# Side-chain swaps in a minibinder against a NUDIX protein

The target is a NUDIX domain-containing protein from Cyanobacteriota.

Target sequence: MNYPVSERVGAFIIRKNVKSLYELLLFEHPDCEESPIQIPGGGIESGESIEAALNREIHEESGLTNLKIIRKLGIADICWLDTKITNRRHCFLLEASFITRDRWEHIVHGDGIDAGFRFSYFWHRPAIDFTLPDEFRVFMTPHHIPELYNSVS

Starting binder sequence: MRRKIKKEDVEIVKEEEYFLFKLKSSGKTFKAIKDKDNPKVLYRDPKQAVIVSPDGSIVKVKFDEGVDDEEFEELYEEGKDLLEILKELLEE

All structures and binding effects described here are predicted by computation, and none has been measured.

## I51K/K60R

Would I51K/K60R compromise the binder's hold on the target? Yes, the predicted loss is severe.

In the starting design, our first parent, I51 rests against target D134 and V138, while K60 pairs its backbone with target D77. The new design cannot be placed reliably. A charge beside hydrophobic V138 may be costly, but neither swap is tested alone. Both are dropped.

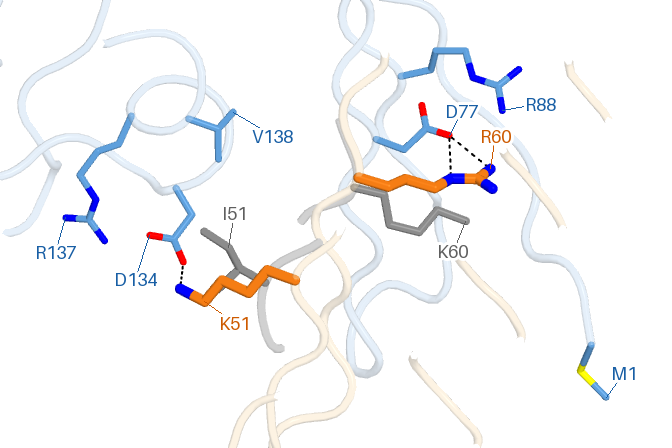
I51K and K60R near target D77, D134 and V138, with old side chains gray, new ones orange and target residues blue. The close-ups each come from a single predicted structure, whose polar contacts are dashed; the text goes by what most predictions agree on, which may be fewer bonds.

## S57D/F63N

Is binding enhanced by S57D/F63N? No, it is predicted to be greatly diminished.

The parent's S57 lies against target W80, and its loop residue F63 meets target F139 and H144. No dependable binding arrangement emerges after the swaps. Losing contact between aromatic rings is a plausible cause, though the new aspartate may contribute. The parent stays.

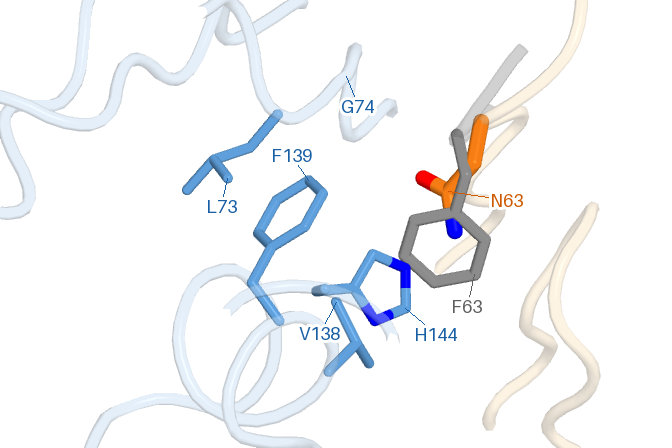
F63N beside target V138, F139 and H144.

## F63T/K80I

Does F63T/K80I improve, impair or maintain binding? It is expected to impair it.

Threonine removes the ring facing target F139 and H144, while isoleucine replaces a helix lysine that touches target L81. The new contacts are uncertain, but threonine may be too small to stand in for phenylalanine. Neither swap is kept.

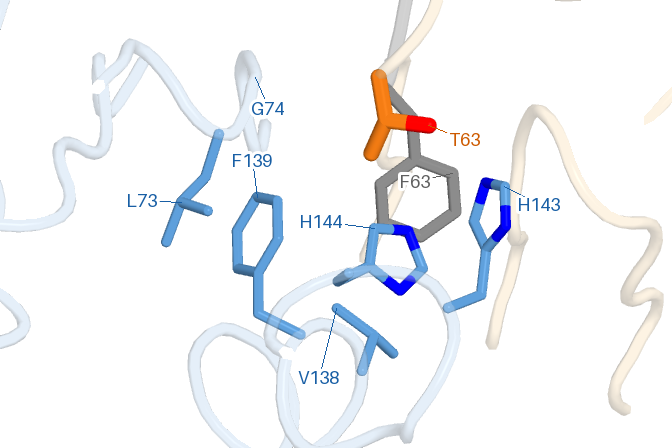
F63T near target F139, H143 and H144.

## R44S/F63Y

Is R44S/F63Y a gain, a loss or neutral? About neutral, by prediction.

Serine gives up the hydrogen bond from binder R44 to the backbone of target V138. Tyrosine keeps the ring contacts with target F139 and H144 and makes its own bond to that backbone. The effects may offset each other, and we keep the parent.

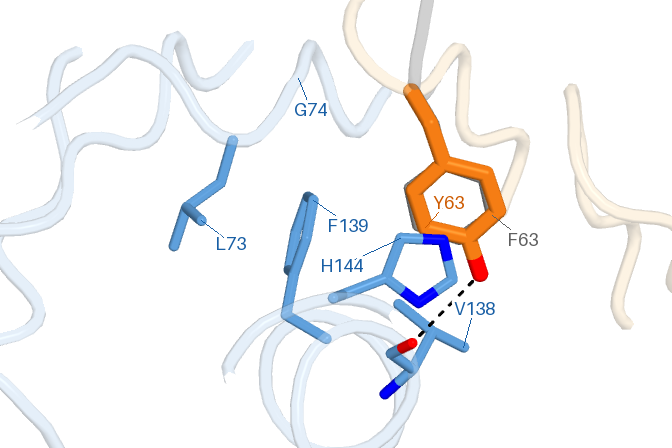
F63Y with target V138, F139 and H144.

## I58L/F63L

Is I58L/F63L likely to harm binding? Yes, it is modelled as harmful.

Binder I58 pairs its backbone with target C79 and touches target L81. Both swaps preserve hydrophobicity, yet the design finds no reliable placement and is set aside. Leucine favors strands less than isoleucine and lacks phenylalanine's flat ring, and either difference could matter.

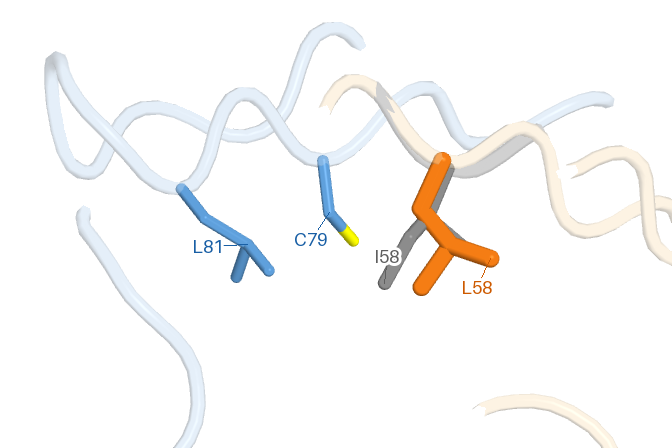
I58L beside target C79 and L81.

## P46S/Y76V

Would you expect P46S/Y76V to help the binder engage? No, predicted engagement seems unaffected.

Binder loop residue P46 only grazes target H143 and H144, and helix residue Y76 leans on target L81. Neither replacement keeps a lasting contact, suggesting that these interactions contribute little here. The parent is retained.

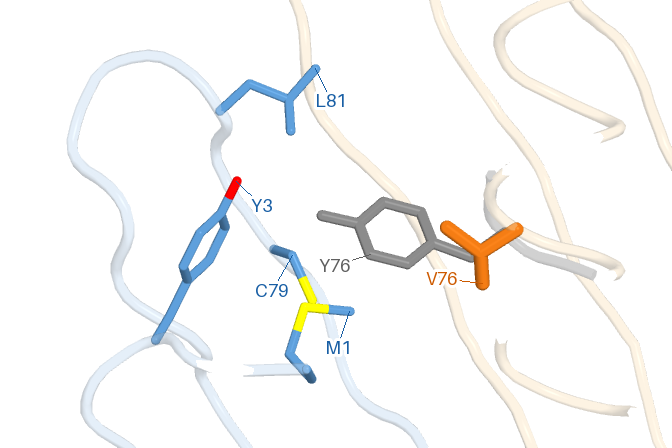
Y76V near target M1, Y3 and L81.

## K62V/Y76W

Would K62V/Y76W loosen the hold? Probably not; the computed hold stays about the same.

Binder position 62 bonds to target I75 through the backbone, which valine does as lysine did. Tryptophan keeps the contact with target L81 and also reaches M1, with no evident net benefit. Neither swap goes forward.

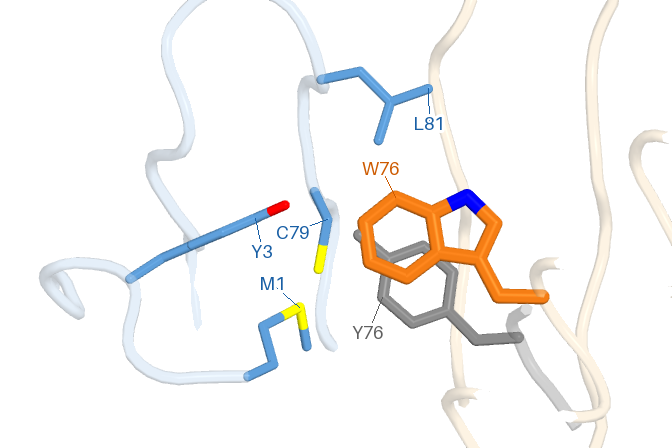
Y76W near target M1, Y3 and L81.

## S53N/E84K

Does S53N/E84K enhance binding? Yes, predicted binding is enhanced, and this design becomes the parent.

Binder position 53 only brushes target D134 before and after, and helix position 84 has no persistent target partner. Elsewhere, binder R44 and I58 settle against target V138 and C79, respectively, and binder K40 no longer sits near the like charge of target R137, while some other packing is lost. These shifts do not clearly explain the gain.

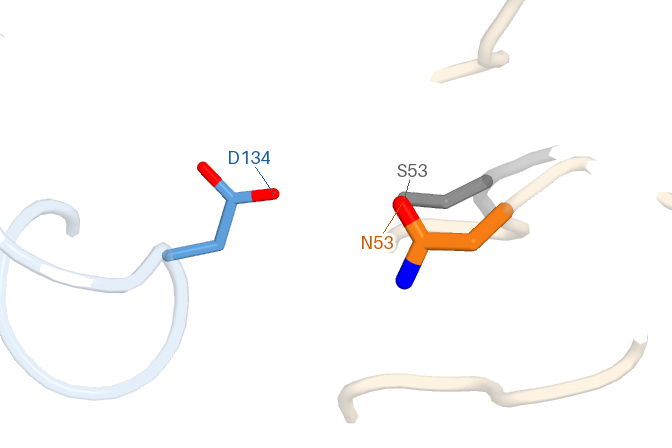
S53N beside target D134.

## V59H/Y76L

What is your estimate for V59H/Y76L: improved, impaired or maintained binding? The prediction is impaired.

On the binder's pairing strand, V59 touches target E135, whereas histidine meets target I78 instead. Leucine loses the tyrosine's contact with target M1, and binder I58 stops nestling against target C79. A bulkier residue may unsettle the strand, though the swaps cannot be separated. The parent stands.

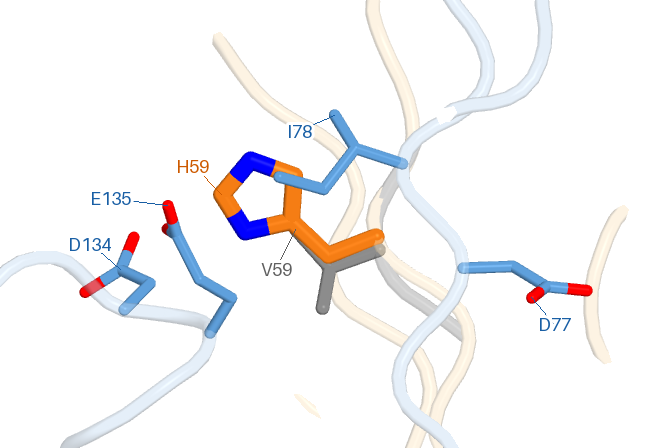
V59H among target I78, D134 and E135.

## I58V/K62T

Would you call I58V/K62T a gain, a loss or neutral? A predicted gain, and both swaps join the parent.

The backbone bonds to target C79 and I75 persist. Some packing against target C79, D77 and M1 disappears, while binder F72 and Y76 now reach target T83. Valine and threonine both suit strands, and their smaller size may let the binder's helix settle differently.

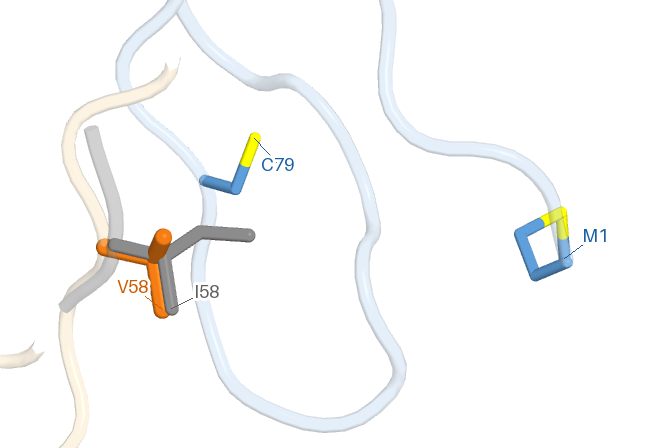
I58V near target M1 and C79.

## F63N/E71K

Is F63N/E71K likely to be harmful? Yes, the computed harm is large, so it is discarded.

Binder F63 now covers target V138, F139 and H144, whereas helix residue E71 has no stable target contact. The new design has no trustworthy placement. Suspicion falls on the lost ring, although the charge reversal could also matter.

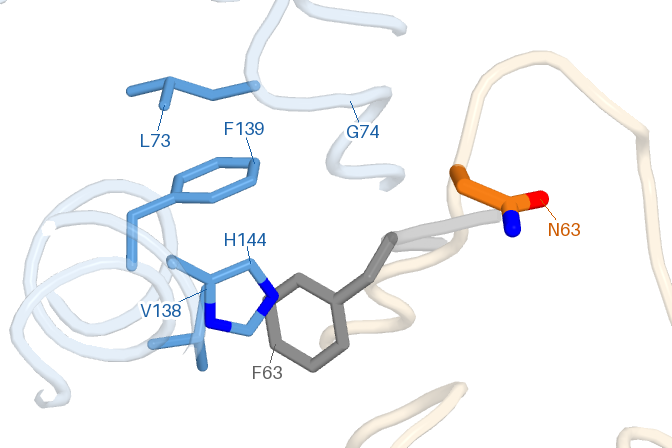
F63N with target V138, F139 and H144.

## R44Q/N53R

Should R44Q/N53R help the binder engage? Yes, it is expected to help, and it becomes the parent.

Glutamine preserves the hydrogen bond to the backbone of target V138, though with less packing. Where N53 has no lasting contact, arginine forms a salt bridge with target D134, and binder K40 also closes against that aspartate. The added charge pairing plausibly helps, but the credit belongs to the swaps together.

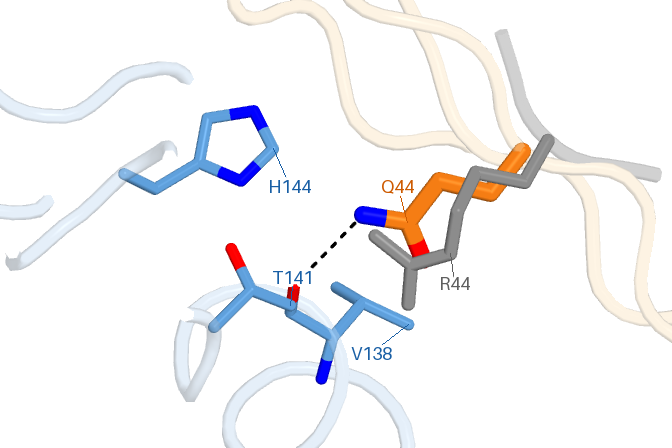
R44Q near target V138, T141 and H144.

## I51Y/F63Y

Would I51Y/F63Y compromise the hold? Yes, the modelled hold weakens.

Both tyrosines keep the earlier packing and add hydrogen bonds, Y51 to target R137 and Y63 to the backbone of target V138. The contacts therefore do not explain the loss. Crowding, or the cost of stripping water from hydroxyls, is possible. We keep the parent.

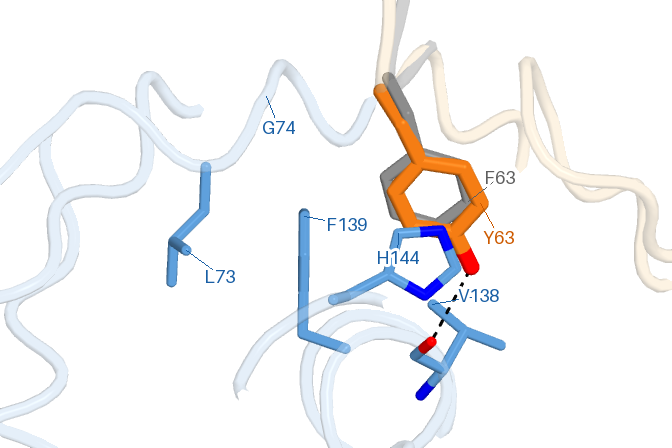
F63Y beside target V138, F139 and H144.

## K40I/F63K

Is binding enhanced by K40I/F63K? No, predicted binding falls sharply, and the parent remains.

Isoleucine cannot keep K40's salt bridge with target D134. Lysine at 63 leaves target V138, F139 and H144 and merely skims L73 and G74. The binder shifts, and its Q44 loses the bond to target V138. Removing a charge pair and a hydrophobic anchor together probably accounts for the drop.

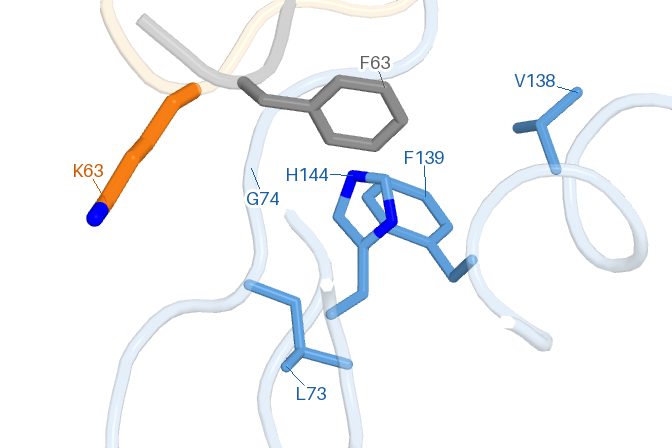
F63K among target L73, G74, F139 and H144.

## D55N/F63N

Will D55N/F63N improve, impair or maintain binding? It is predicted to impair it greatly.

Binder loop position 55 slackens its contact with target W80, and N63 abandons the patch around target F139. A new salt bridge between binder D64 and target K72 apparently cannot compensate. Like the earlier designs carrying F63N, this one is dropped.

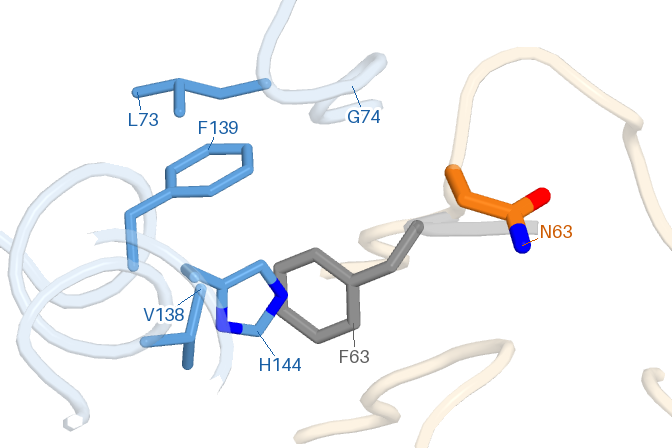
F63N among target L73, G74, F139 and H144.

## L42Y/Y76R

Gain, loss or neutral for L42Y/Y76R? A large computed loss, so neither swap is kept.

Binder strand residue L42 hardly reaches target V138, while tyrosine there hydrogen-bonds to target D134. Arginine loses Y76's contact with target T83, and binder F72 lets go of T83 too. Since position 76 tolerates some swaps in an earlier parent, the trouble may be arginine's charge or the added bulk at 42.

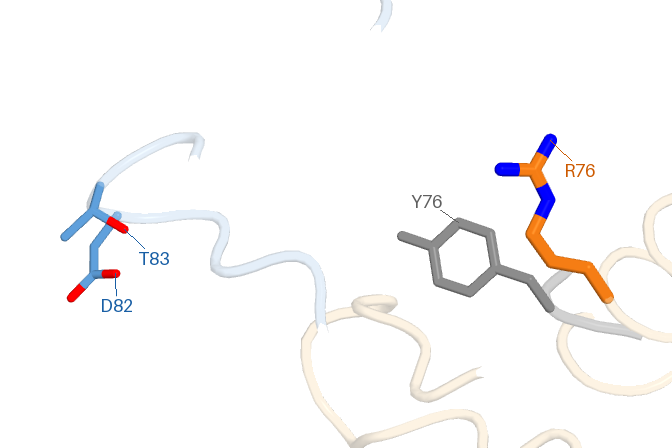
Y76R beside target D82 and T83.

## K40S/F63P

Is K40S/F63P likely to hurt binding? Yes, it is predicted to hurt badly.

Serine forfeits the salt bridge to target D134, and proline trades the contacts around target F139 for a faint touch on G74. Binder R53 gains a salt bridge with target E135, but the binder's helix leaves target T83. The missing ring again seems important, and the parent stays.

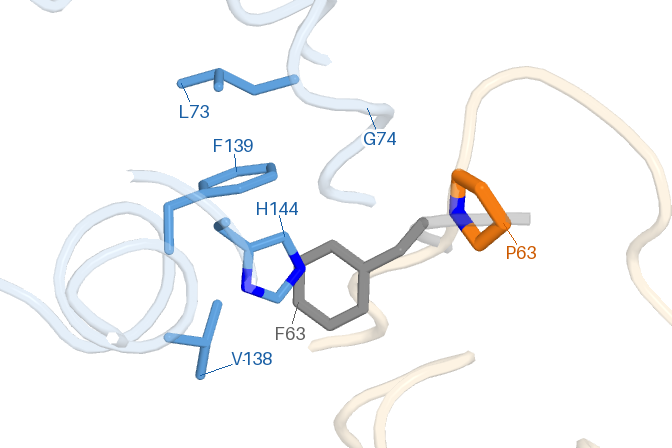
F63P near target G74, F139 and H144.

## K40S/T62G

Would you expect K40S/T62G to aid engagement? No, it is expected to hinder it.

Serine again loses target D134. Glycine retains the backbone bond to target I75, but its flexibility may weaken the strand. Binder F72 and Y76 leave target T83, with Y76 touching target M1 instead. Either swap could be responsible, and neither is adopted.

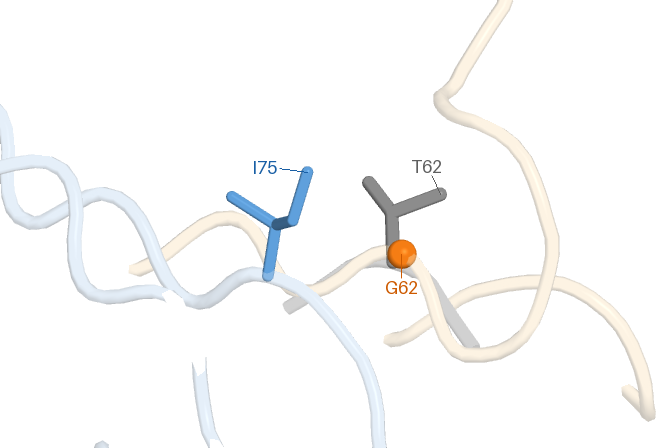
T62G beside target I75.

## What this target wants

The best design carries S53N/E84K, then I58V/K62T, then R44Q/N53R, leaving arginine at 53. It is predicted to bind far better than the start, with a confidently modelled interface.

Final sequence: MRRKIKKEDVEIVKEEEYFLFKLKSSGKTFKAIKDKDNPKVLYQDPKQAVIVRPDGSVVKVTFDEGVDDEEFEELYEEGKDLLKILKELLEE

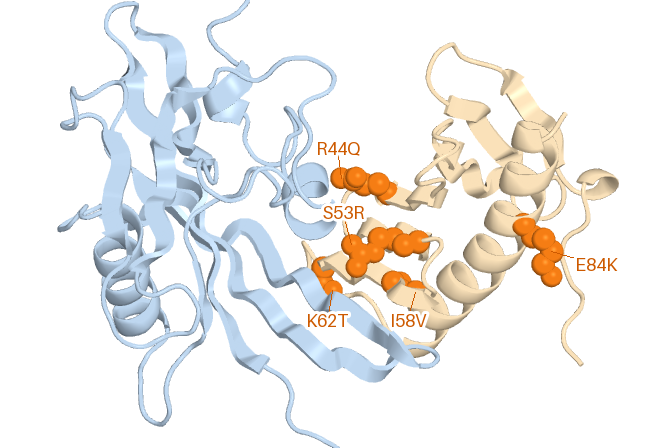
The whole final complex, with the target pale blue, the binder pale orange and side chains that differ from the start as orange spheres.

The predictions favor a binder strand whose positions 58, 60 and 62 pair backbones with target C79, D77 and I75. Compact, beta-branched residues appear to suit it: V58, V59, T62, and V61, which meets target A76, V138 and F139.

They also favor an aromatic ring at binder position 63 against target V138, F139 and H144. Phenylalanine is the safest choice, and tyrosine is tolerated in one pairing. Every design with a nonaromatic residue there fares worse, although each includes a second swap.

Around target D134, the favored binder has positive K40 and R53 beside hydrophobic I51. Its Q44 bonds to the backbone of target V138, its D55 and S57 meet target W80, and its F72 and Y76 rest on target T83. The predictions argue against removing the ring at 63 and, more tentatively, against losing the charge at 40, putting lysine or tyrosine at 51, or placing glycine in the pairing strand. An extra hydrogen bond alone is no assurance of better predicted binding.